A tyrosine stood on a loop of the target, offering a partner both an aromatic face and a hydroxyl. Beside it lay an isoleucine and a methionine, and further along the site came a run of arginines and lysines. The target was a bacterial protein of the nucleotidyltransferase family, and its partner was a minibinder of 64 residues.

The target sequence: MTPEEEALARVVRSLEGLDIVYMVTGSVASSHHGRPRMTHDVDIVIDPSPEGLARLVDELVSSGFYVDAARARDAMWLRRQFNAIDMQTAVKIDLIVRKDRPFSLEELSRRQTADLPGGMRVRLATPEDTILSKLEWARKGGGSEKQLADVAGVVDVHGGALDRAYIDRWARELGVLELWRLVAKPRGLAD

The starting binder: GKRITLLVEAHYVGEDRYPVFVFQYDDDGNEELADNPYVELVKADTDEELAEKAREVVEQYLRR

Here is the predicted structure of the unmutated complex.
């Protein structure tokens, strides 16, 4: 089990034990659905109550993570993110408070159970929602080439099995339709 | 030209250990970038060693 897998398993155990709705996303999700690659980024969307967030922070600290409690509390209020740092390995887990918008509610409701390397069962973003979130991150300038390569990997693996109407609808709503077409058109999935 | 601002925080967590965070802010107002800092765990016995290692963390970040 890699340090990233071990850290993820510990965080997921806490989330599930506290009955906090969560979804693994980002590079872990795109590696699962598309072309696997080594990633040090572990991203988890969470939907806790304020009390649940405080308990999560306490459990993560007890489990050997460093968490800045004030930053976690601020992230809850602002619906942003905070980090948990594994103090033995320096692995960073990004805990992303669910944004209060239709797409973010939709992707959480659609999340699926997946078996990840290391014998770990988690709740994971769907292939379509992984594509959409990475396109949005690419539009915001967060490593556009890497994000689009991850999207291409998911498209290459899933092909016609992807729900194109769903992707088209949300790509339009999120303002990423042109980025979607850039990846999908050469692959025969968009006009 | 475009200006970026780096905030470097070293947090003491016992046993001479410091997670060192590099937060980036830019003039574009990209708050999500600042929410996702670069981090390295360092061990330092003195303030001078800590400063040296924190600078190395910043340099690693800038080479990414």
């Amino acid at each position: 089990m890699t340090p990233e897998e071990e850290a993820l398993a510990r965080v997921v155990r806490s989330l599930e034990g506290l009955d906090i709705v969560y979804m693994v996303t980002g590079s872990v999700a795109s590696s699962h659905h598309g072309r696997p690659r080594m990633t040090h980024d572990v991203d988890i969307v969470i939907d806790p109550s304020p009390e649940g967030l405080a308990r999560l922070v306490d459990e993560l600290v007890s489990s050997g993570f460093y968490v800045d409690a004030a930053r976690a509390r601020d992230a809850m209020w602002l619906r942003r993110q905070f980090n948990a740092i594994d103090m033995q390995t320096a692995v960073k887990i990004d805990l992303i408070v669910r944004k209060d918008r239709p797409f973010s509610l939709e992707e959480l409701s659609r999340r699926q159970t997946a078996d990840l390397p290391g014998g770990m069962r988690v709740r994971l973003a769907t292939p379509e929602d992984t594509i959409l979130s990475k396109l949005e991150w690419a539009r915001k300038g967060g490593g556009s080439e890497k994000q689009l390569a991850d999207v291409a990997g998911v498209v290459d693996v899933h092909g016609g099995a992807l729900d194109r109407a769903y992707i088209d609808r949300w790509a339009r709503e999120l303002g990423v339709l042109e980025l979607w077409r850039l990846v999908a058109k050469p692959r025969g999935l968009a006009d | 030209g475009k200006r970026i601002t780096l905030l470097v925080e070293a947090h003491y967590v016992g046993e001479d250990r410091y997670p060192v965070f590099v937060f980036q802010y830019d003039d574009d107002g990209n708050e999500e970038l600042a929410d996702n800092p670069y981090v390295e765990l360092v061990k330092a016995d003195t303030d001078e060693e800590l400063a040296e290692k924190a600078r190395e963390v910043v340099e690693q970040y800038l080479r990414r």

The structures were all computed, and every effect on binding was a judgment drawn from the modelled interface, with nothing measured.

At the start, the binder's strands covered the target's Tyr66, Ile85 and Met87 and reached its Arg71. The binder's first helix presented acidic side chains to the target's Arg80, Lys99 and Lys140, and the following loop met Asn83 and Lys92. Each design made one substitution in the binder and was compared with the best so far, the incumbent.

The first design changed Glu52 to Arg, which made the predicted interaction neither stronger nor weaker. This position lay on the binder's second helix, and neither side chain kept up any contact with the target. The binder's Leu41 picked up a contact with the target's Ala90, to no evident benefit. The charge reversal was presumably too remote to matter, and the starting binder remained the incumbent.

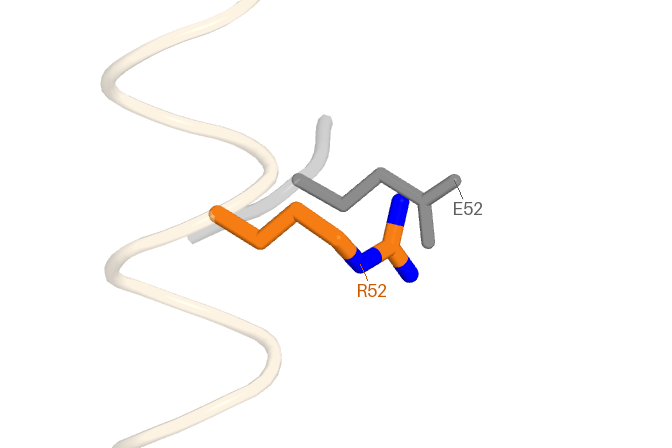
Glu52 to Arg, with the old side chain in gray and the new one in orange; target residues, blue in these close-ups, are too distant to appear here. Here and below, any dashes link polar atoms that lie close in one sampled model; the text goes by what most predictions agree on, which may be fewer bonds.

Carrying Leu41 to Tyr, the binder formed a far weaker predicted interaction than the incumbent did. The leucine, on the third strand, had rested against the target's Met87. With tyrosine there, the binder could not be placed reliably, so there were no new contacts to interpret. A long, rigid ring may have been too much for that spot, although this was only a guess. Leucine stayed.

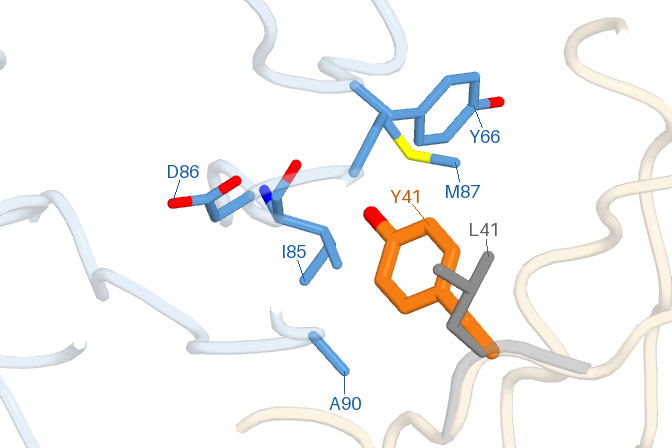
Leu41 to Tyr, with the variant laid onto the earlier pose near the target's Tyr66, Ile85, Asp86, Met87 and Ala90.

Introducing Asp47 to Pro raised the binder's predicted affinity. Neither residue, on the second helix, made a lasting contact with the target, so the contacts did not explain the gain. Proline restricts the backbone and often suits the beginning of a helix, and it may have steadied the binder's own fold. This design became the incumbent, and Pro47 was carried forward.

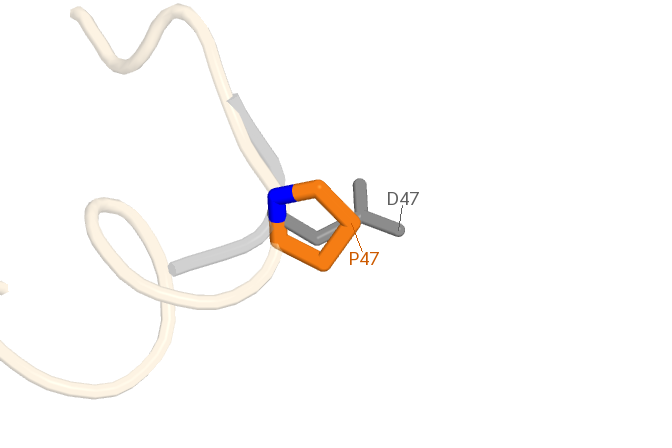
Asp47 to Pro, with no target residue near enough to be drawn.

With Val13 to Phe, modelled engagement of the target persisted essentially unchanged. Both side chains, on the first strand, leaned against the target's Tyr66. With phenylalanine present, however, the binder's His11 lost its hydrogen bond and its packing with that tyrosine, and the binder's Glu9 came near the like charge of the target's Asp68. Whatever the larger ring offered seemed to be cancelled by those changes, and valine was retained.

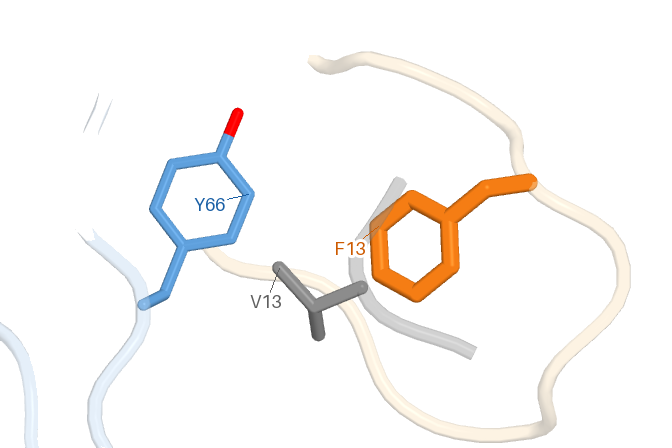
Val13 to Phe beside the target's Tyr66, with the old binder laid onto the new pose.

Swapping Arg17 to Glu left a binder that was expected to hold the target more weakly. The arginine, on the second strand, had only grazed the target's Met87 and Gln88, and the glutamate grazed Met87 alone. The binder's Glu9 again approached the target's Asp68. Such faint contacts explained little, though a negative charge might have been unwelcome on a stretch of the target that included Asp86. The substitution was dropped.

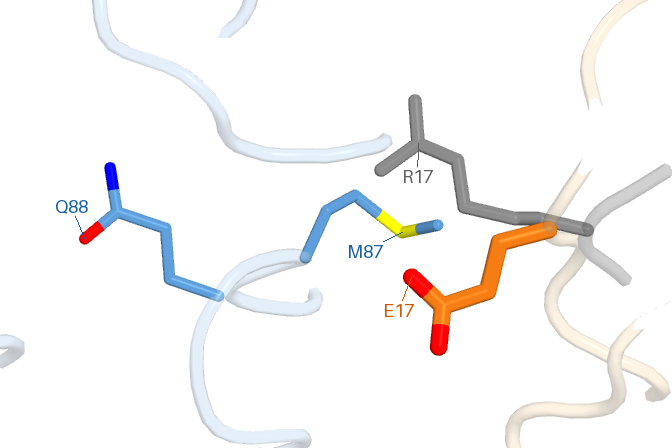
Arg17 to Glu, shown with the target's Met87 and Gln88.

Relative to the incumbent, Pro19 to Leu made the predicted interaction stronger. Proline, on the second strand, had touched the target's Tyr66 and Met87, whereas leucine lay against Tyr66, Ile85 and Ala90. A longer, branched hydrocarbon plausibly reached further into this nonpolar patch, and leucine is also more at home in a strand. The gain came even though the binder's Val13 drew away from Tyr66, its Leu41 from Met87, and its Glu31 stopped packing against Arg80. The new incumbent carried both Pro47 and Leu19.

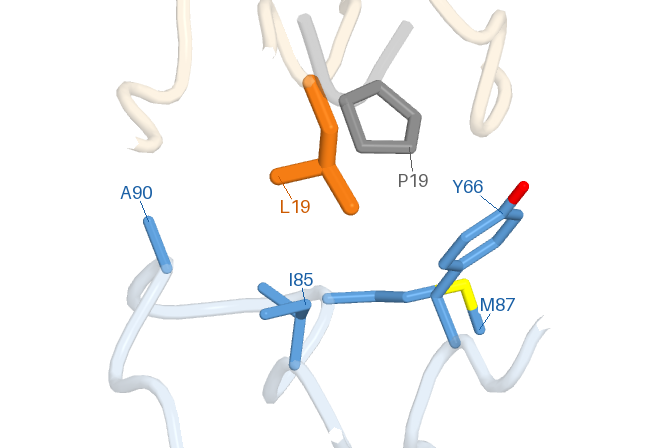
Pro19 to Leu among the target's Tyr66, Ile85, Met87 and Ala90.

Carrying Arg17 to Met, the binder made a weaker modelled interaction than the incumbent. By now the arginine was donating a hydrogen bond to the backbone of the target's Met87. Methionine had the length but lacked a donor, and it settled into no contact at all. Taken with the glutamate result, this suggested that the position benefited from a positively charged, hydrogen-bonding tip. Arginine stayed.

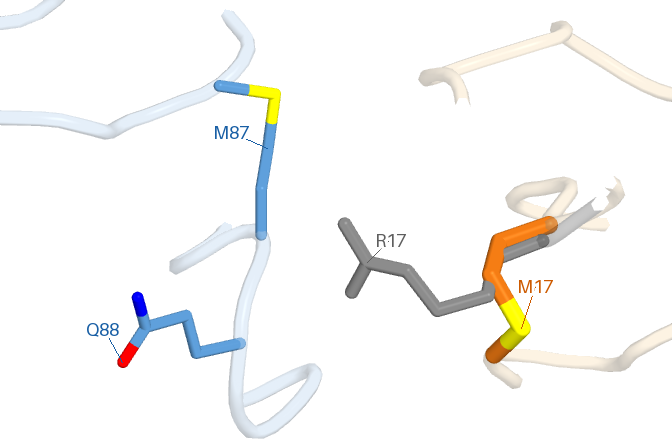
Arg17 to Met, shown with the target's Met87 and Gln88.

Introducing Phe23 to Leu lowered the computed affinity. The phenylalanine, also on the second strand, had lain against the target's Arg71, which leucine scarcely reached. An aromatic ring gives an arginine a broad surface to rest on and can attract its positive charge. The smaller aliphatic side chain probably supplied too little of either, and phenylalanine was kept.

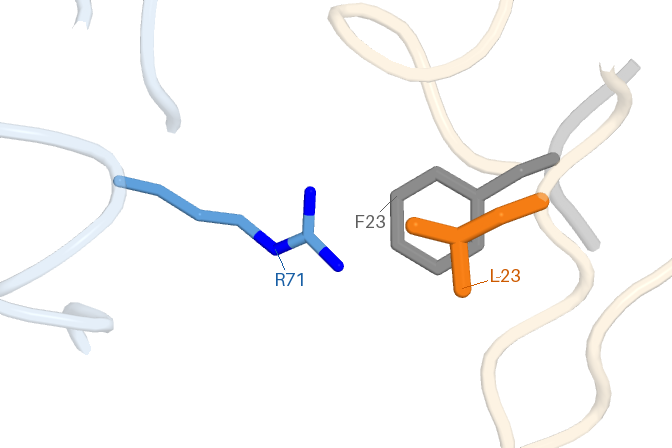
Phe23 to Leu next to the target's Arg71.

With Glu31 to Leu, predicted engagement of the target waned. On the binder's first helix, the glutamate had held the target's Arg80 through a salt bridge and through a hydrogen bond from its own backbone. Leucine lost both and merely pressed against the arginine. Nonpolar contact was apparently a poor substitute for that polar attachment, and the incumbent stood.

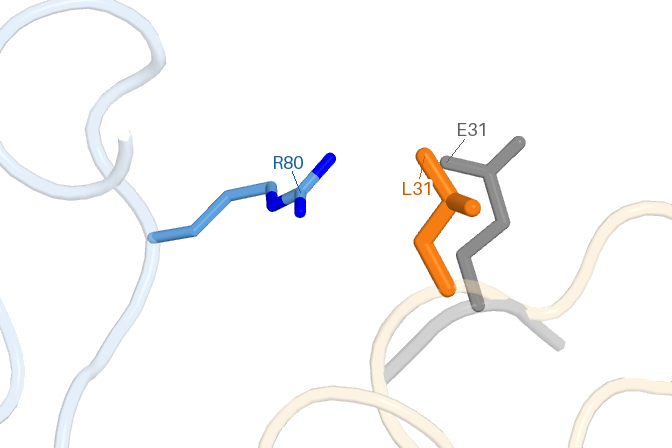
Glu31 to Leu beside the target's Arg80.

Swapping Glu31 to Asn gave what was predicted to be an about equally good binder. The salt bridge with the target's Arg80 disappeared here too, but the backbone hydrogen bond survived. Set beside the leucine result, this suggested that the charge was dispensable so long as a polar residue preserved the backbone contact. With nothing gained, glutamate remained in the incumbent.

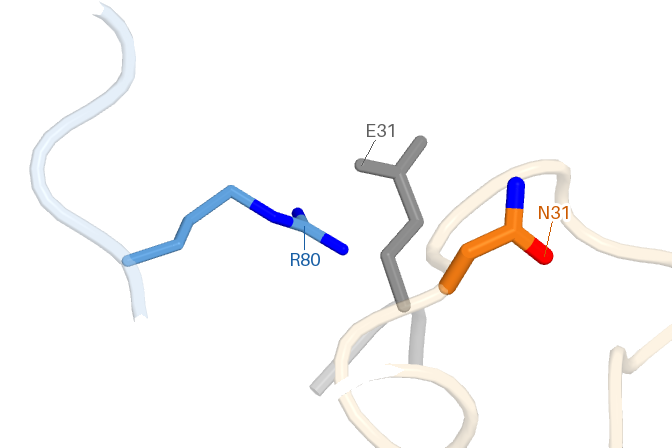
Glu31 to Asn beside the target's Arg80.

Compared with the incumbent, Phe21 to Tyr weakened the predicted interaction. From the second strand, phenylalanine had touched both Tyr66 and Ile85 of the target, while tyrosine kept only Tyr66. The binder's Leu19 also lost the target's Ala90, and its Asp35 lost a backbone hydrogen bond to Asn83. The added hydroxyl may have fitted poorly in these nonpolar surroundings, pushing the ring off Ile85 and disturbing the neighbours. The substitution was set aside.

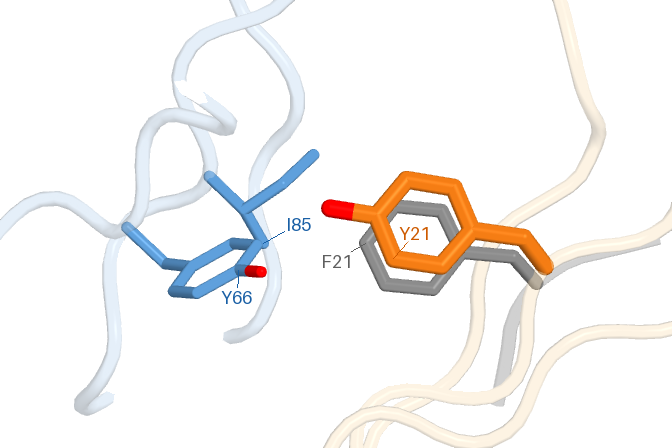
Phe21 to Tyr with the target's Tyr66 and Ile85.

Carrying Asp35 to His, the binder formed a predicted interaction that was much weaker than the incumbent's. The aspartate, on the first helix, had made a salt bridge with the target's Arg80, nestled against Arg80 and Gln81, and hydrogen-bonded through its backbone to Asn83. Histidine still touched Arg80 and made a hydrogen bond to it, but gave up the rest. The binder's Glu31 also lost its backbone bond to Arg80, and its Pro37 came off Asn83. A small acidic side chain appeared to hold this whole neighbourhood together, and aspartate was kept.

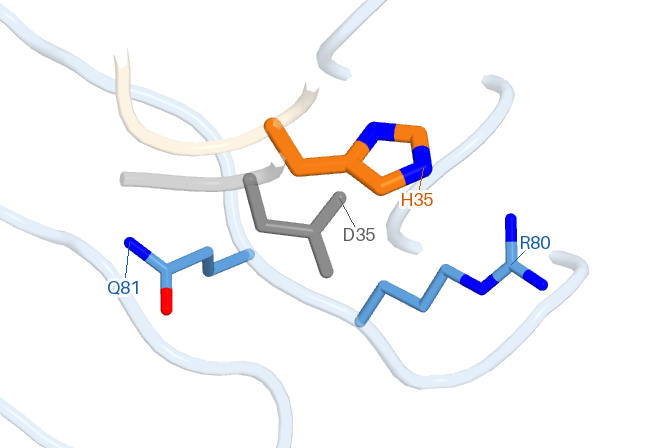
Asp35 to His with the target's Arg80 and Gln81.

Introducing Pro37 to Asp sharply lowered the predicted affinity. The proline, in the loop after the first helix, had sat against the target's Asn83. Aspartate gained a hydrogen bond to Asn83 and a salt bridge with Lys92, but it also came close to the target's negatively charged Asp94, and the pose shifted. The binder's Arg17 lost its bond to Met87, its Leu19 left Ala90, and its Glu31 lost the salt bridge with Arg80. On the first strand, His11 and Val13 gained contacts with the target's Asp68 and Tyr66 respectively, while Glu9 neared the like charge of Asp68. The new polar bonds evidently did not repay the rearrangement, which may have come from repulsion or from a looser loop. Proline stayed.

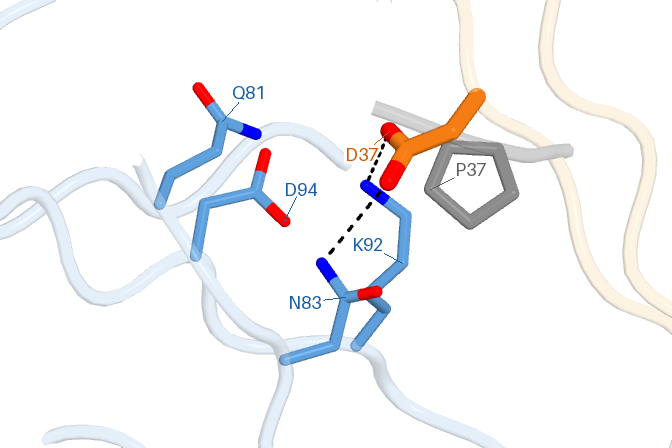
Pro37 to Asp among the target's Gln81, Asn83, Lys92 and Asp94.

With Asn36 to Asp, computed engagement of the target held about steady. In the same loop, asparagine's hydrogen bond to the target's Lys92 became a salt bridge, but the new carboxylate also lay near the target's Asp94. Attraction and repulsion plausibly cancelled, and the incumbent kept its asparagine.

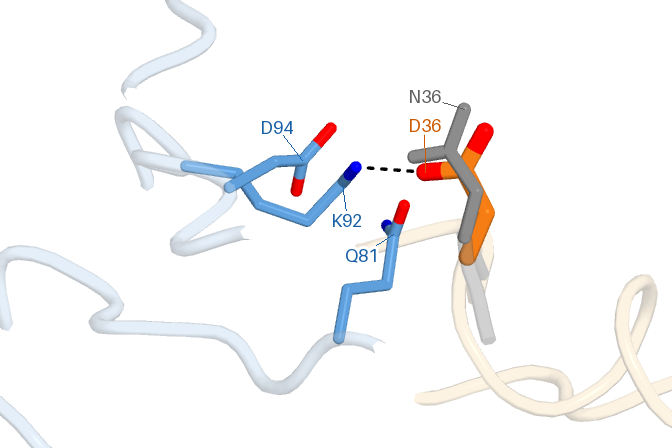
Asn36 to Asp with the target's Gln81, Lys92 and Asp94.

Swapping Phe21 to Leu produced a stronger binder in the prediction. Leucine gave up the ring's contact with the target's Tyr66 but stayed against Ile85, and the binder's Glu31 once more packed against Arg80. Tyrosine at this position had done the opposite, keeping Tyr66 and losing Ile85, and had fared worse. The pair suggested that a comfortable nonpolar fit against Ile85 mattered more here than contact between aromatic rings. This design became the incumbent.

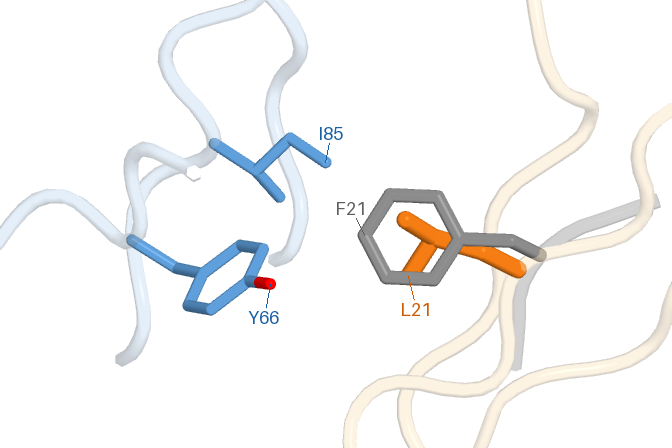
Phe21 to Leu with the target's Tyr66 and Ile85.

That was the best design overall. It carried Asp47 to Pro, Pro19 to Leu and Phe21 to Leu, its interface was modelled with confidence, and it was predicted to bind far better than the starting binder.

Its sequence: GKRITLLVEAHYVGEDRYLVLVFQYDDDGNEELADNPYVELVKADTPEELAEKAREVVEQYLRR

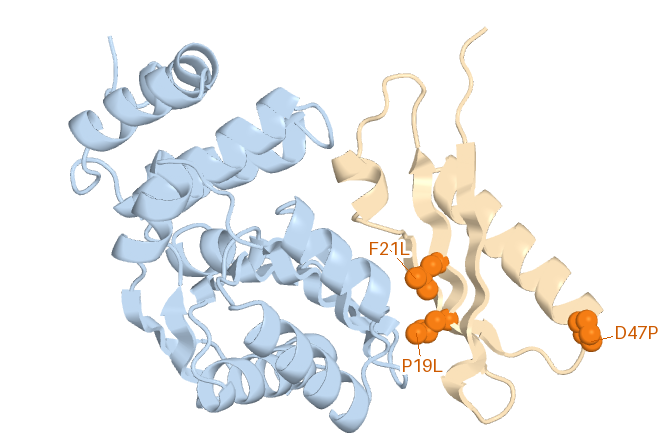
The whole final complex, with the target in pale blue, the binder in pale orange and the side chains that differ from the start as orange spheres.

So what did this target want from a binder? Over its nonpolar patch of Tyr66, Ile85, Met87 and Ala90, the predictions favored leucines at binder positions 19 and 21. Around that patch they favored an arginine at 17, able to bond to the backbone of Met87, and an aromatic ring at 23 against Arg71. At the target's Arg80 they favored aspartate at binder position 35 and a polar residue at 31 that kept its backbone hydrogen bond, with proline at 37 against Asn83. Away from the interface, they also preferred proline at 47. The binder's Glu9, His11, Glu32 and Val39 contacted the target as well, but were never varied.

The predictions went against tyrosine at 21, leucine at 23 or 31, and either glutamate or methionine at 17. They went most strongly against tyrosine at 41, histidine at 35 and aspartate at 37. They also gave no reward for a new salt bridge to the target's Lys92 when it brought an acid close to Asp94.